# Designing a minibinder for a pyridoxal phosphate homeostasis protein

The target is a pyridoxal phosphate homeostasis protein from Bacteroidota, and the binder is a helical miniprotein of 63 residues.

Target sequence: MLVSEKNFREVIGQCNAYQATCIAVTKTRPIEVFQEFQALGHNIFGENRVAALLQRQEELGDDVHNTWHFIGHLQRKKVVKVVQKCHLIHSADSLKLLSHIDLKASSPQKVLLQFHIAQEESKYGMKVDAWEDIISSIQTMELKNLQIAGVMGMATYTDDRQQIEREFKALRKTFENLLPTMQSMGQPFDTVSMGMSNDYKIALDYGSTMVRIGSYLYHS

Starting binder: DEEELRRRLAAFVARARREGSLPQPMLRYFERSLANDEAFRRGKGFARIFMARYLRQRAERRR

Structure prediction before any mutation:
Amino acid sequence: MLVSEKNFREVIGQCNAYQATCIAVTKTRPIEVFQEFQALGHNIFGENRVAALLQRQEELGDDVHNTWHFIGHLQRKKVVKVVQKCHLIHSADSLKLLSHIDLKASSPQKVLLQFHIAQEESKYGMKVDAWEDIISSIQTMELKNLQIAGVMGMATYTDDRQQIEREFKALRKTFENLLPTMQSMGQPFDTVSMGMSNDYKIALDYGSTMVRIGSYLYHS
Amino acid sequence: DEEELRRRLAAFVARARREGSLPQPMLRYFERSLANDEAFRRGKGFARIFMARYLRQRAERRR
Repeated sequence: MLVSEKNFREVIGQCNAYQATCIAVTKTRPIEVFQEFQALGHNIFGENRVAALLQRQEELGDDVHNTWHFIGHLQRKKVVKVVQKCHLIHSADSLKLLSHIDLKASSPQKVLLQFHIAQEESKYGMKVDAWEDIISSIQTMELKNLQIAGVMGMATYTDDRQQIEREFKALRKTFENLLPTMQSMGQPFDTVSMGMSNDYKIALDYGSTMVRIGSYLYHS
Repeated sequence: DEEELRRRLAAFVARARREGSLPQPMLRYFERSLANDEAFRRGKGFARIFMARYLRQRAERRR
């Protein structure tokens, strides 16, 4: 079996204790892992690339209901290919991308606002300290199809537990700061997506509602 | 209805502590949210969402 049942059950147990959802990241994995997850009772998957998402959906067909999350960087030119193809887009990392998703969607589409919380330099993710300006801009957009469901972030790749803790706390605080205005706008703002194979237990301690687990779920 | 939410959160935390049904870091977070008015106003929205998830998950497990 390509999936580690032991590690999967550990992750699910941790997630259940914290009322959190596990997204099984399937990038680069053969199609057989989906049957193995089905046998384990798991149907929530994450893909990093648009082409891979679409190919897997085509290969698996309509006979099995799966919940798909898009968790990789989303170029504006590819938005039209992914809207309505997944339950949740985690990677709305700019106001321009957010507006473009709303424009291209023809029915409700859930997104998360991606914030940059790590120390590593990155092109992607909105700045945490700009949250007031971000929420003000969103209030003026007259969104039609977009449903803003929460926030997403990735911690620094480090063994420094305290640094990871500070970064996850910053994302939770950003969620708390945005929440009153998002609720007043009628947005289903209830998700904090943070935590991956090496740091998900810390993320859960700091209020993650959704973890994105890749390599830990598979045998080496 | 902030006072009602505060009472519900306090009862939720007390029950969770008695039953050992939540990890200690989450119990501490909610206890800090109950510590004063400013902390409660900041944390009450997340607390409401968390309690709703907890109750839903618990109801689903009974089926």

The site has two sides. On one, a target helix runs into a loop at N16 to A20. On the other, helical R172, F175, E176 and L179 lie near D190, V192 and the stretch from L204 to T209.

In the starting binder, loop residue P23 meets target A17 and Y18. From helix 2, P25, M26 and Y29 reach target D205, Y18 and the R172/E176 pair, respectively. From helix 3, F46 and I49 cover target F175, F50 touches Y18 and Q19, and R53, Y54 and Q57 gather around Q19.

All structures and effects described here are computed, and none is confirmed by experiment. Each trial makes one or more swaps in the running best, initially the starting binder, and is compared with it.

## The loop and the flanking helices

Trial 1 makes L22→I + P23→V + R53→Q, and the predicted effect on binding is strongly negative. No reliable pose emerges. Originally, binder L22 grazes target A17 and Q19, P23 rests on A17 and Y18, and R53 lies against Q19. Losing proline may loosen the loop, but the three swaps cannot be judged separately.

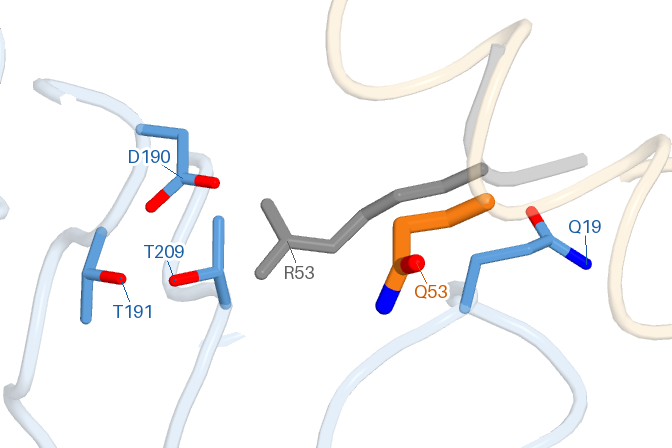
R53→Q near target Q19, D190 and T209, with the old side chain gray, the new one orange and target residues blue. In every panel, a dashed line is a polar contact in that particular model; the text goes by what most predictions agree on, which may be fewer bonds.

In trial 2, M26→Y seems to hurt predicted binding badly. The flexible methionine lies against target Y18, whereas the tyrosine variant cannot be placed with confidence. A rigid ring may fit this space poorly.

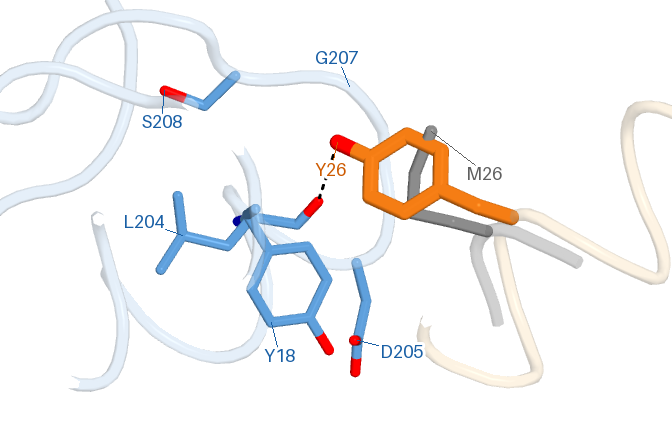
M26→Y near target Y18, L204 and D205.

With L22→M + P23→E + Y54→L in trial 3, predicted binding falls steeply, leaving no dependable pose. A charge replaces the proline beside target A17 and Y18, and the ring against target Q19 is removed. Either change, or the swap at 22, could be responsible.

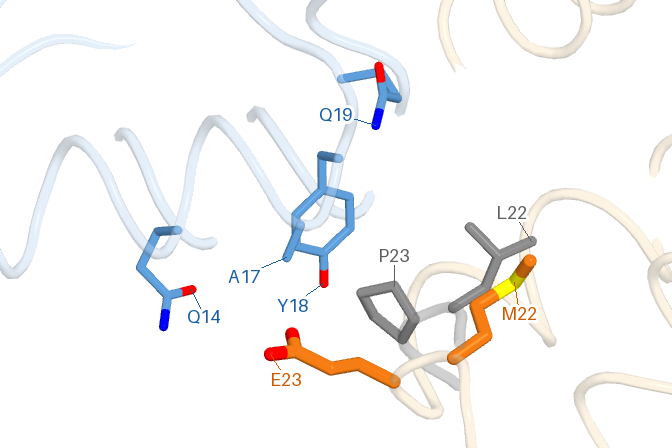
P23→E + L22→M near target A17, Y18 and Q19.

## Helix 3 and its surroundings

The effect of I49→M in trial 4 is predicted to be neutral, so isoleucine stays. Methionine keeps target F175 and D190 but loses L179. Elsewhere, the binder trades contacts at target A17 and Y18 for others at D205 and Y206, and these changes may roughly cancel.

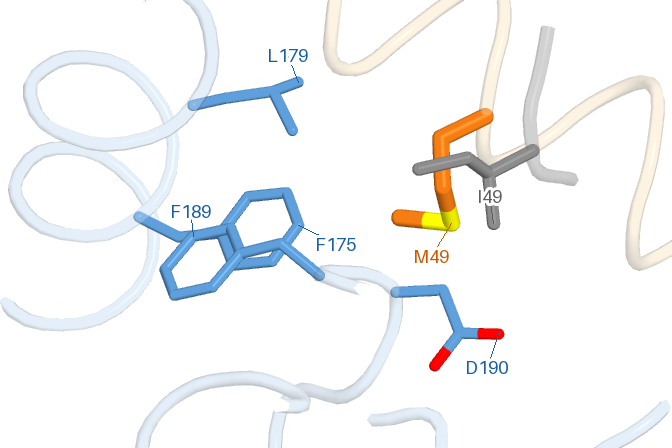
I49→M near target F175, L179 and D190.

Trial 5, P25→H + R53→H + Q57→S, appears very harmful to modelled binding. It alters the residue against target D205 and shortens two that reach target Q19, including the hydrogen-bonding Q57. With no trustworthy pose, the cause remains open.

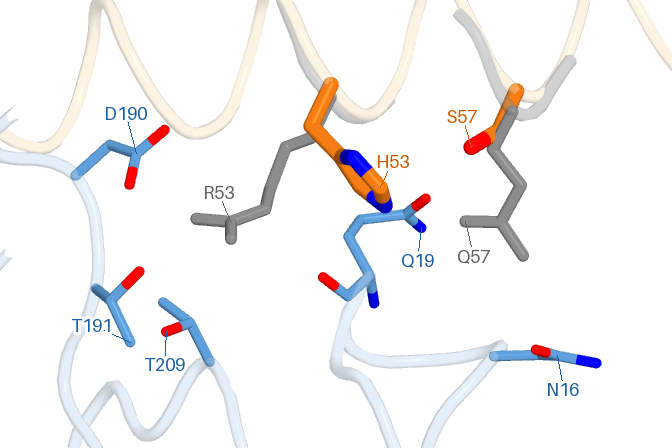
R53→H + Q57→S, laid onto the earlier pose, near target N16, Q19 and T209.

When trial 6 makes I49→V, predicted binding goes down. The shorter valine touches target L179 and D190 but misses F175, which both isoleucine and methionine reach, suggesting that this hydrophobic contact matters. Binder Q57 also loses its hydrogen bond to target Q19, while R53 gains one to the T209 backbone.

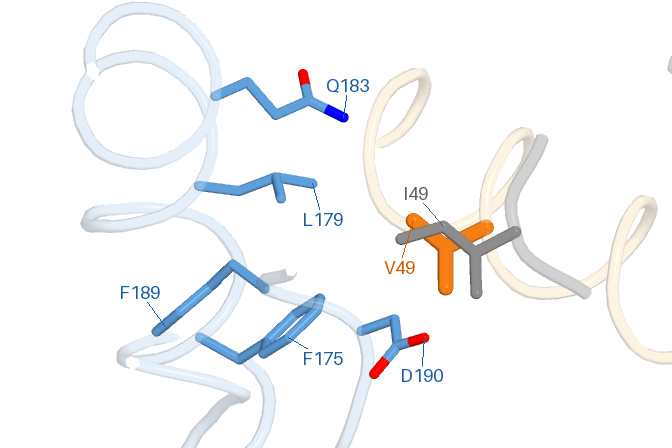
I49→V near target F175, L179 and D190.

In trial 7, R42→Y has a negative predicted effect. Arginine only brushes target E176, whereas tyrosine lies against K173 and E176 and hydrogen-bonds to N177 and the K173 backbone. These added contacts do not explain the decline, though losing a positive charge near E176 might contribute.

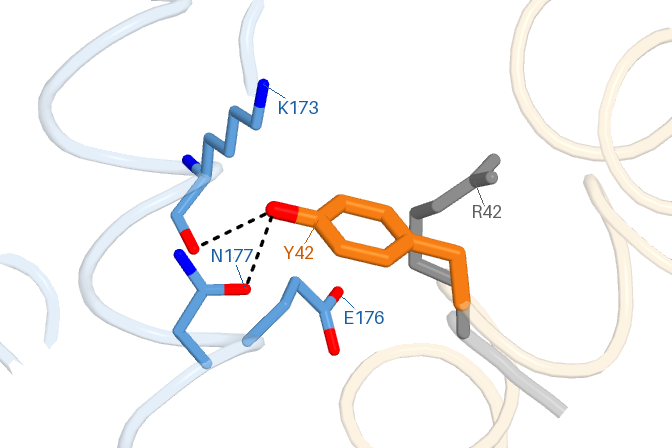
R42→Y near target K173, E176 and N177.

Trial 8, Y29→A + F46→M + Q57→V, looks severely damaging to computed binding, and the pose becomes uncertain. It removes the groups that hydrogen-bond to target E176 and Q19, along with the ring against F175 and G207. Their individual costs are unknown.

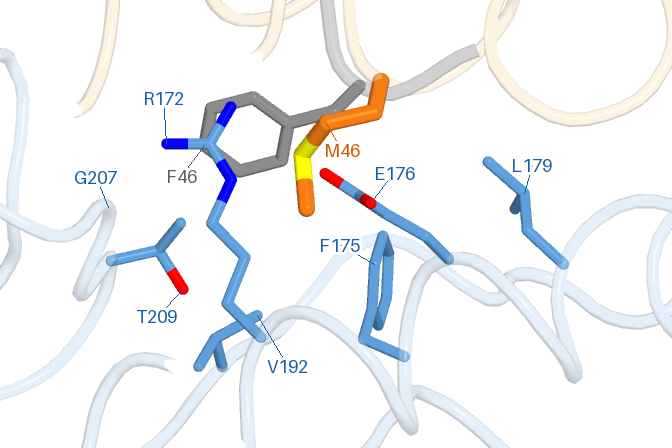
F46→M near target R172, F175, V192 and G207.

Make L22→R, as in trial 9, and predicted binding drops sharply. Arginine gains a hydrogen bond to the backbone of target A17, while binder P23 leaves A17 and M26 and F50 leave Y18. Trial 4 tolerates those same losses, so they are an incomplete explanation. Leucine may instead help shape the binder's loop.

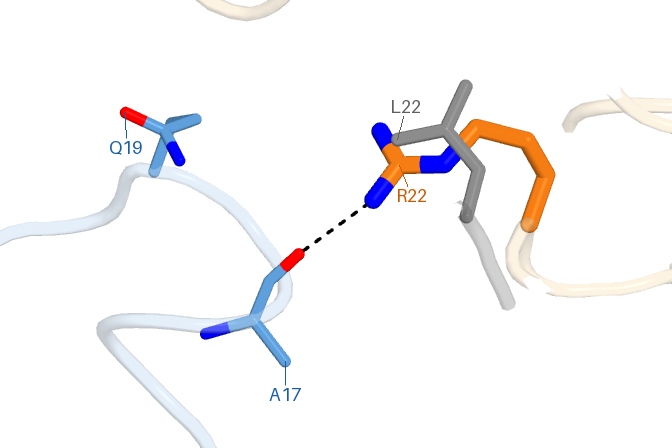
L22→R near target A17 and Q19.

The predicted effect of I49→W in trial 10 is strongly positive, and this variant becomes the running best. Tryptophan meets the same target residues, F175, L179 and D190, and its broad ring plausibly covers them more fully. The pose also shifts. Binder P23, P25 and M26 gain target D205, Y206 and R172, respectively, while P23 leaves A17, M26 leaves Y18 and F46 leaves G207.

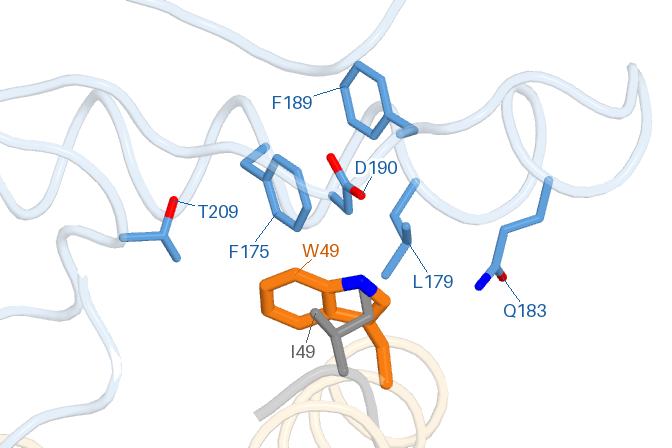
I49→W near target F175, L179 and D190.

In trial 11, F50→R seems to hurt predicted binding greatly. In the W49 design, F50 has no lasting target contact. Arginine reaches target G207 and hydrogen-bonds to the Y18 backbone, but the binder moves and loses its recent contacts at D205, Y206 and R172. A new salt bridge from binder R56 to target D190 apparently does not compensate.

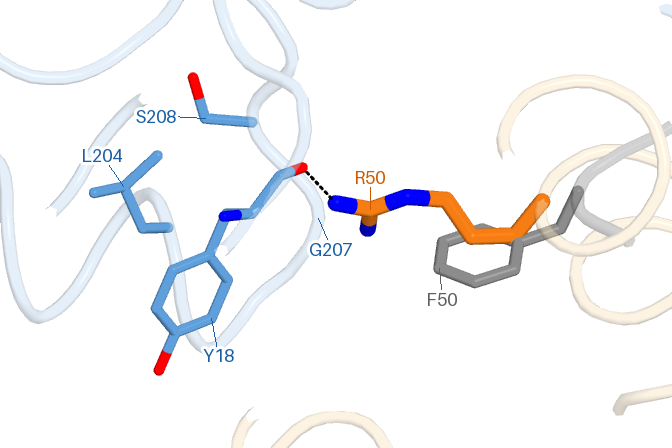
F50→R near target Y18, L204 and G207.

With R48→E in trial 12, predicted binding stays put, and the swap is not kept. Neither side chain contacts the target consistently, which may explain why reversing the charge matters so little. Binder R61 loses its packing against target N16 at no evident cost.

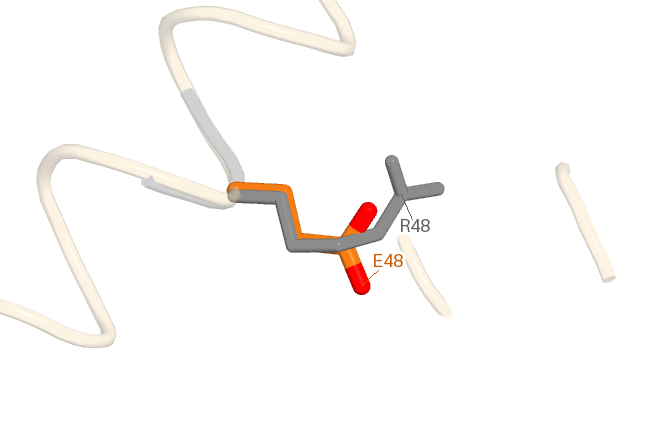
R48→E, with no target residue close enough to be drawn.

## Helix 1, helix 3 and the Q19 edge

Trial 13, V13→A + R15→E + F50→R, has a large negative effect on modelled binding. Binder positions 13 and 15 stay clear of the target. R50 again bonds to the target Y18 backbone, and the pose again slips from D205, Y206 and R172. The resemblance to trial 11 points toward R50 as the likely cause.

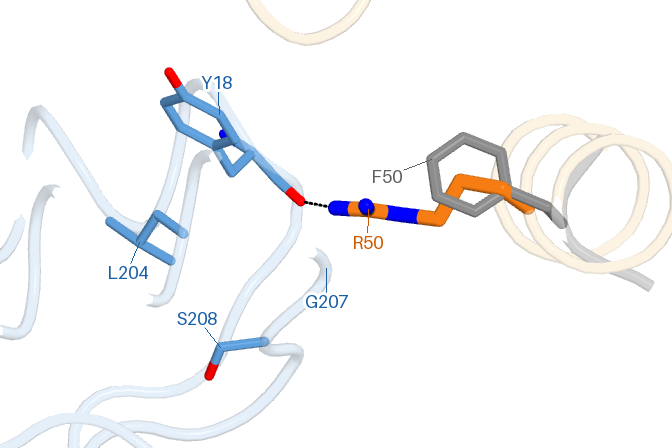
F50→R near target Y18, G207 and S208.

In trial 14, R53→V + Q57→A + R61→Y appears to harm predicted binding severely, with no convincing pose. In the running best, binder R53 bonds to the target Q19 backbone, Q57 lies against Q19, and R61 bonds to N16 and Q19. Replacing all three probably dismantles this polar network.

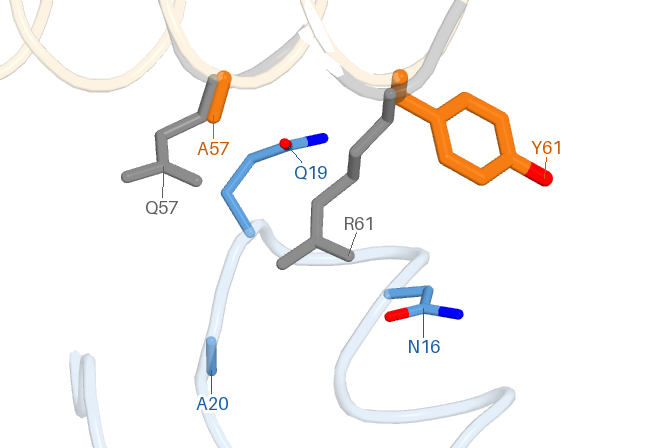
R61→Y + Q57→A, laid onto the earlier pose, near target N16, Q19 and A20.

Under S21→G + W49→F + R58→E in trial 15, expected binding plunges and no pose is reliable. Binder S21 only skims target A17 and Y18, and R58 skims Q19. Glycine may loosen the loop, and phenylalanine offers target F175 and L179 less surface than tryptophan, but no swap is tested alone.

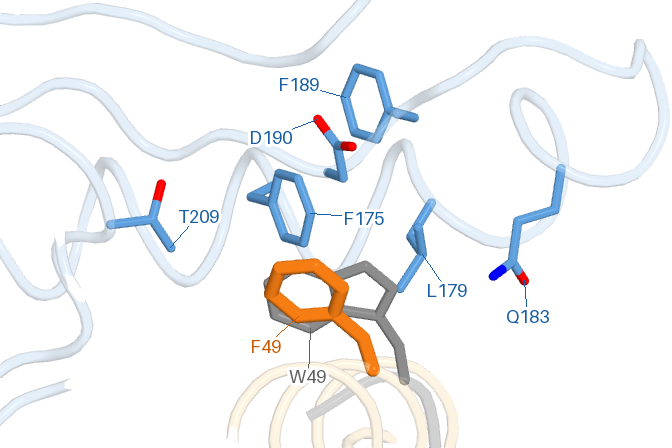
W49→F near target F175, L179 and D190.

The effect of R15→E + W49→I + F50→R in trial 16 is predicted to be positive, and all three swaps enter the running best. I49 holds target F175, L179 and D190, E15 makes no steady contact, and R50 lightly touches Y18, L204 and G207. The pose shifts, giving up the contacts gained in trial 10. Binder P23 regains target A17, M26 regains Y18, and F46 reaches V192.

R50 thus accompanies a loss beside W49 but a gain beside I49. Neighbouring positions 49 and 50 may need to suit each other, although a contribution from E15 cannot be excluded.

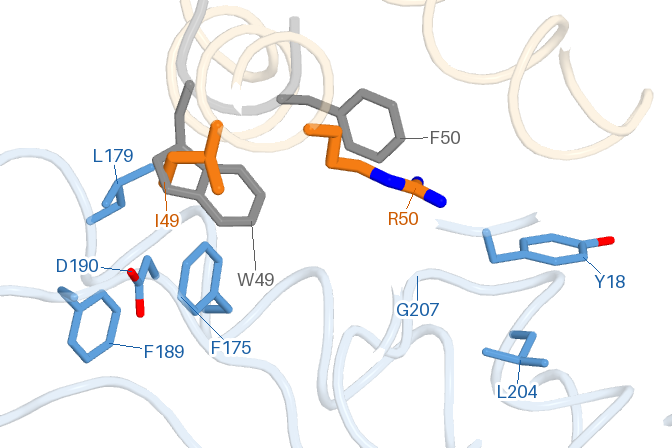
W49→I + F50→R near target Y18, F175, L179 and G207.

## The loop and the aromatic contacts

In trial 17, L22→A seems very costly to predicted binding, and the binder no longer settles into a credible pose. Leucine merely grazes target Q19, so direct contact explains little. As with arginine in trial 9, the replacement may fail to support the loop.

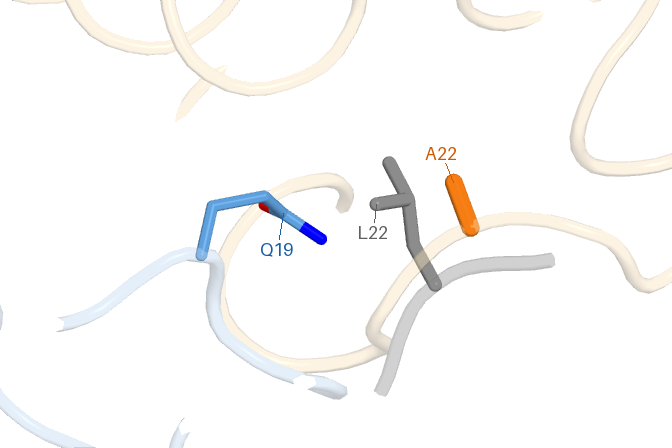
L22→A, laid onto the earlier pose, near target Q19.

With P23→I + Y29→F + F46→L in trial 18, computed binding goes far down. I23 keeps target A17 and Y18. F29 retains R172 and gains G207 but, lacking a hydroxyl, loses the hydrogen bond to E176. L46 keeps R172, F175 and V192 but misses G207 and T209. New hydrogen bonds involving backbone atoms, at target E176 and L204, apparently cannot offset the combined changes.

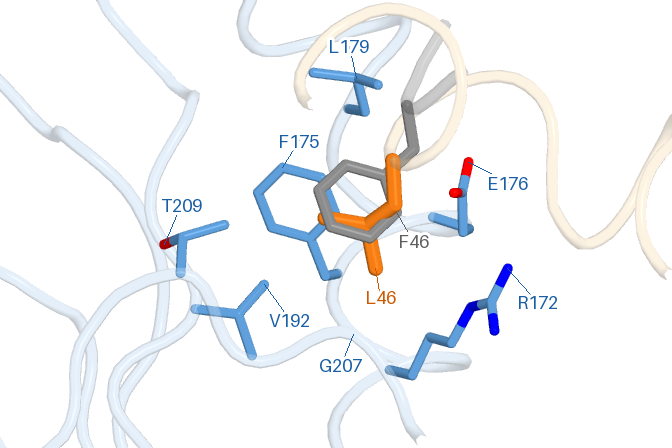
F46→L near target F175, V192, G207 and T209.

## The resulting interface

The best design overall comes from trial 16. It differs from the start only by R15→E + F50→R, has a confidently modelled interface, and is predicted to bind far better.

Final binder: DEEELRRRLAAFVAEARREGSLPQPMLRYFERSLANDEAFRRGKGFARIRMARYLRQRAERRR

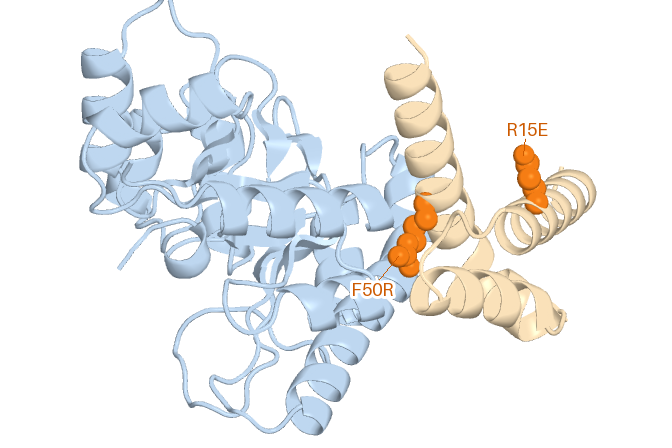
The final complex, with the target pale blue, the binder pale orange and the side chains changed from the start as orange spheres.

The predictions favor a hydrophobic centre over target F175. Binder F46 spans R172, F175, V192, G207 and T209, while position 49 needs a nonpolar side chain that reaches F175. Valine appears too short, and the choice seems tied to position 50: tryptophan does well with F50, and isoleucine better still with R50 and E15.

Around this centre, the favored design has Y29 hydrogen-bonding to target E176, P25 against D205, and P23 and M26 against Y18. R53, Y54 and Q57 surround target Q19, with R53 and Q57 bonding to exposed backbone. Apart from M26, these residues and F46 are changed only in combinations, so their individual importance is less certain.

The predictions also favor keeping L22, despite its slight contact with the target. They argue against tyrosine at 26 or 42, arginine at 50 beside W49, and stripping several polar side chains from the Q19 edge at once.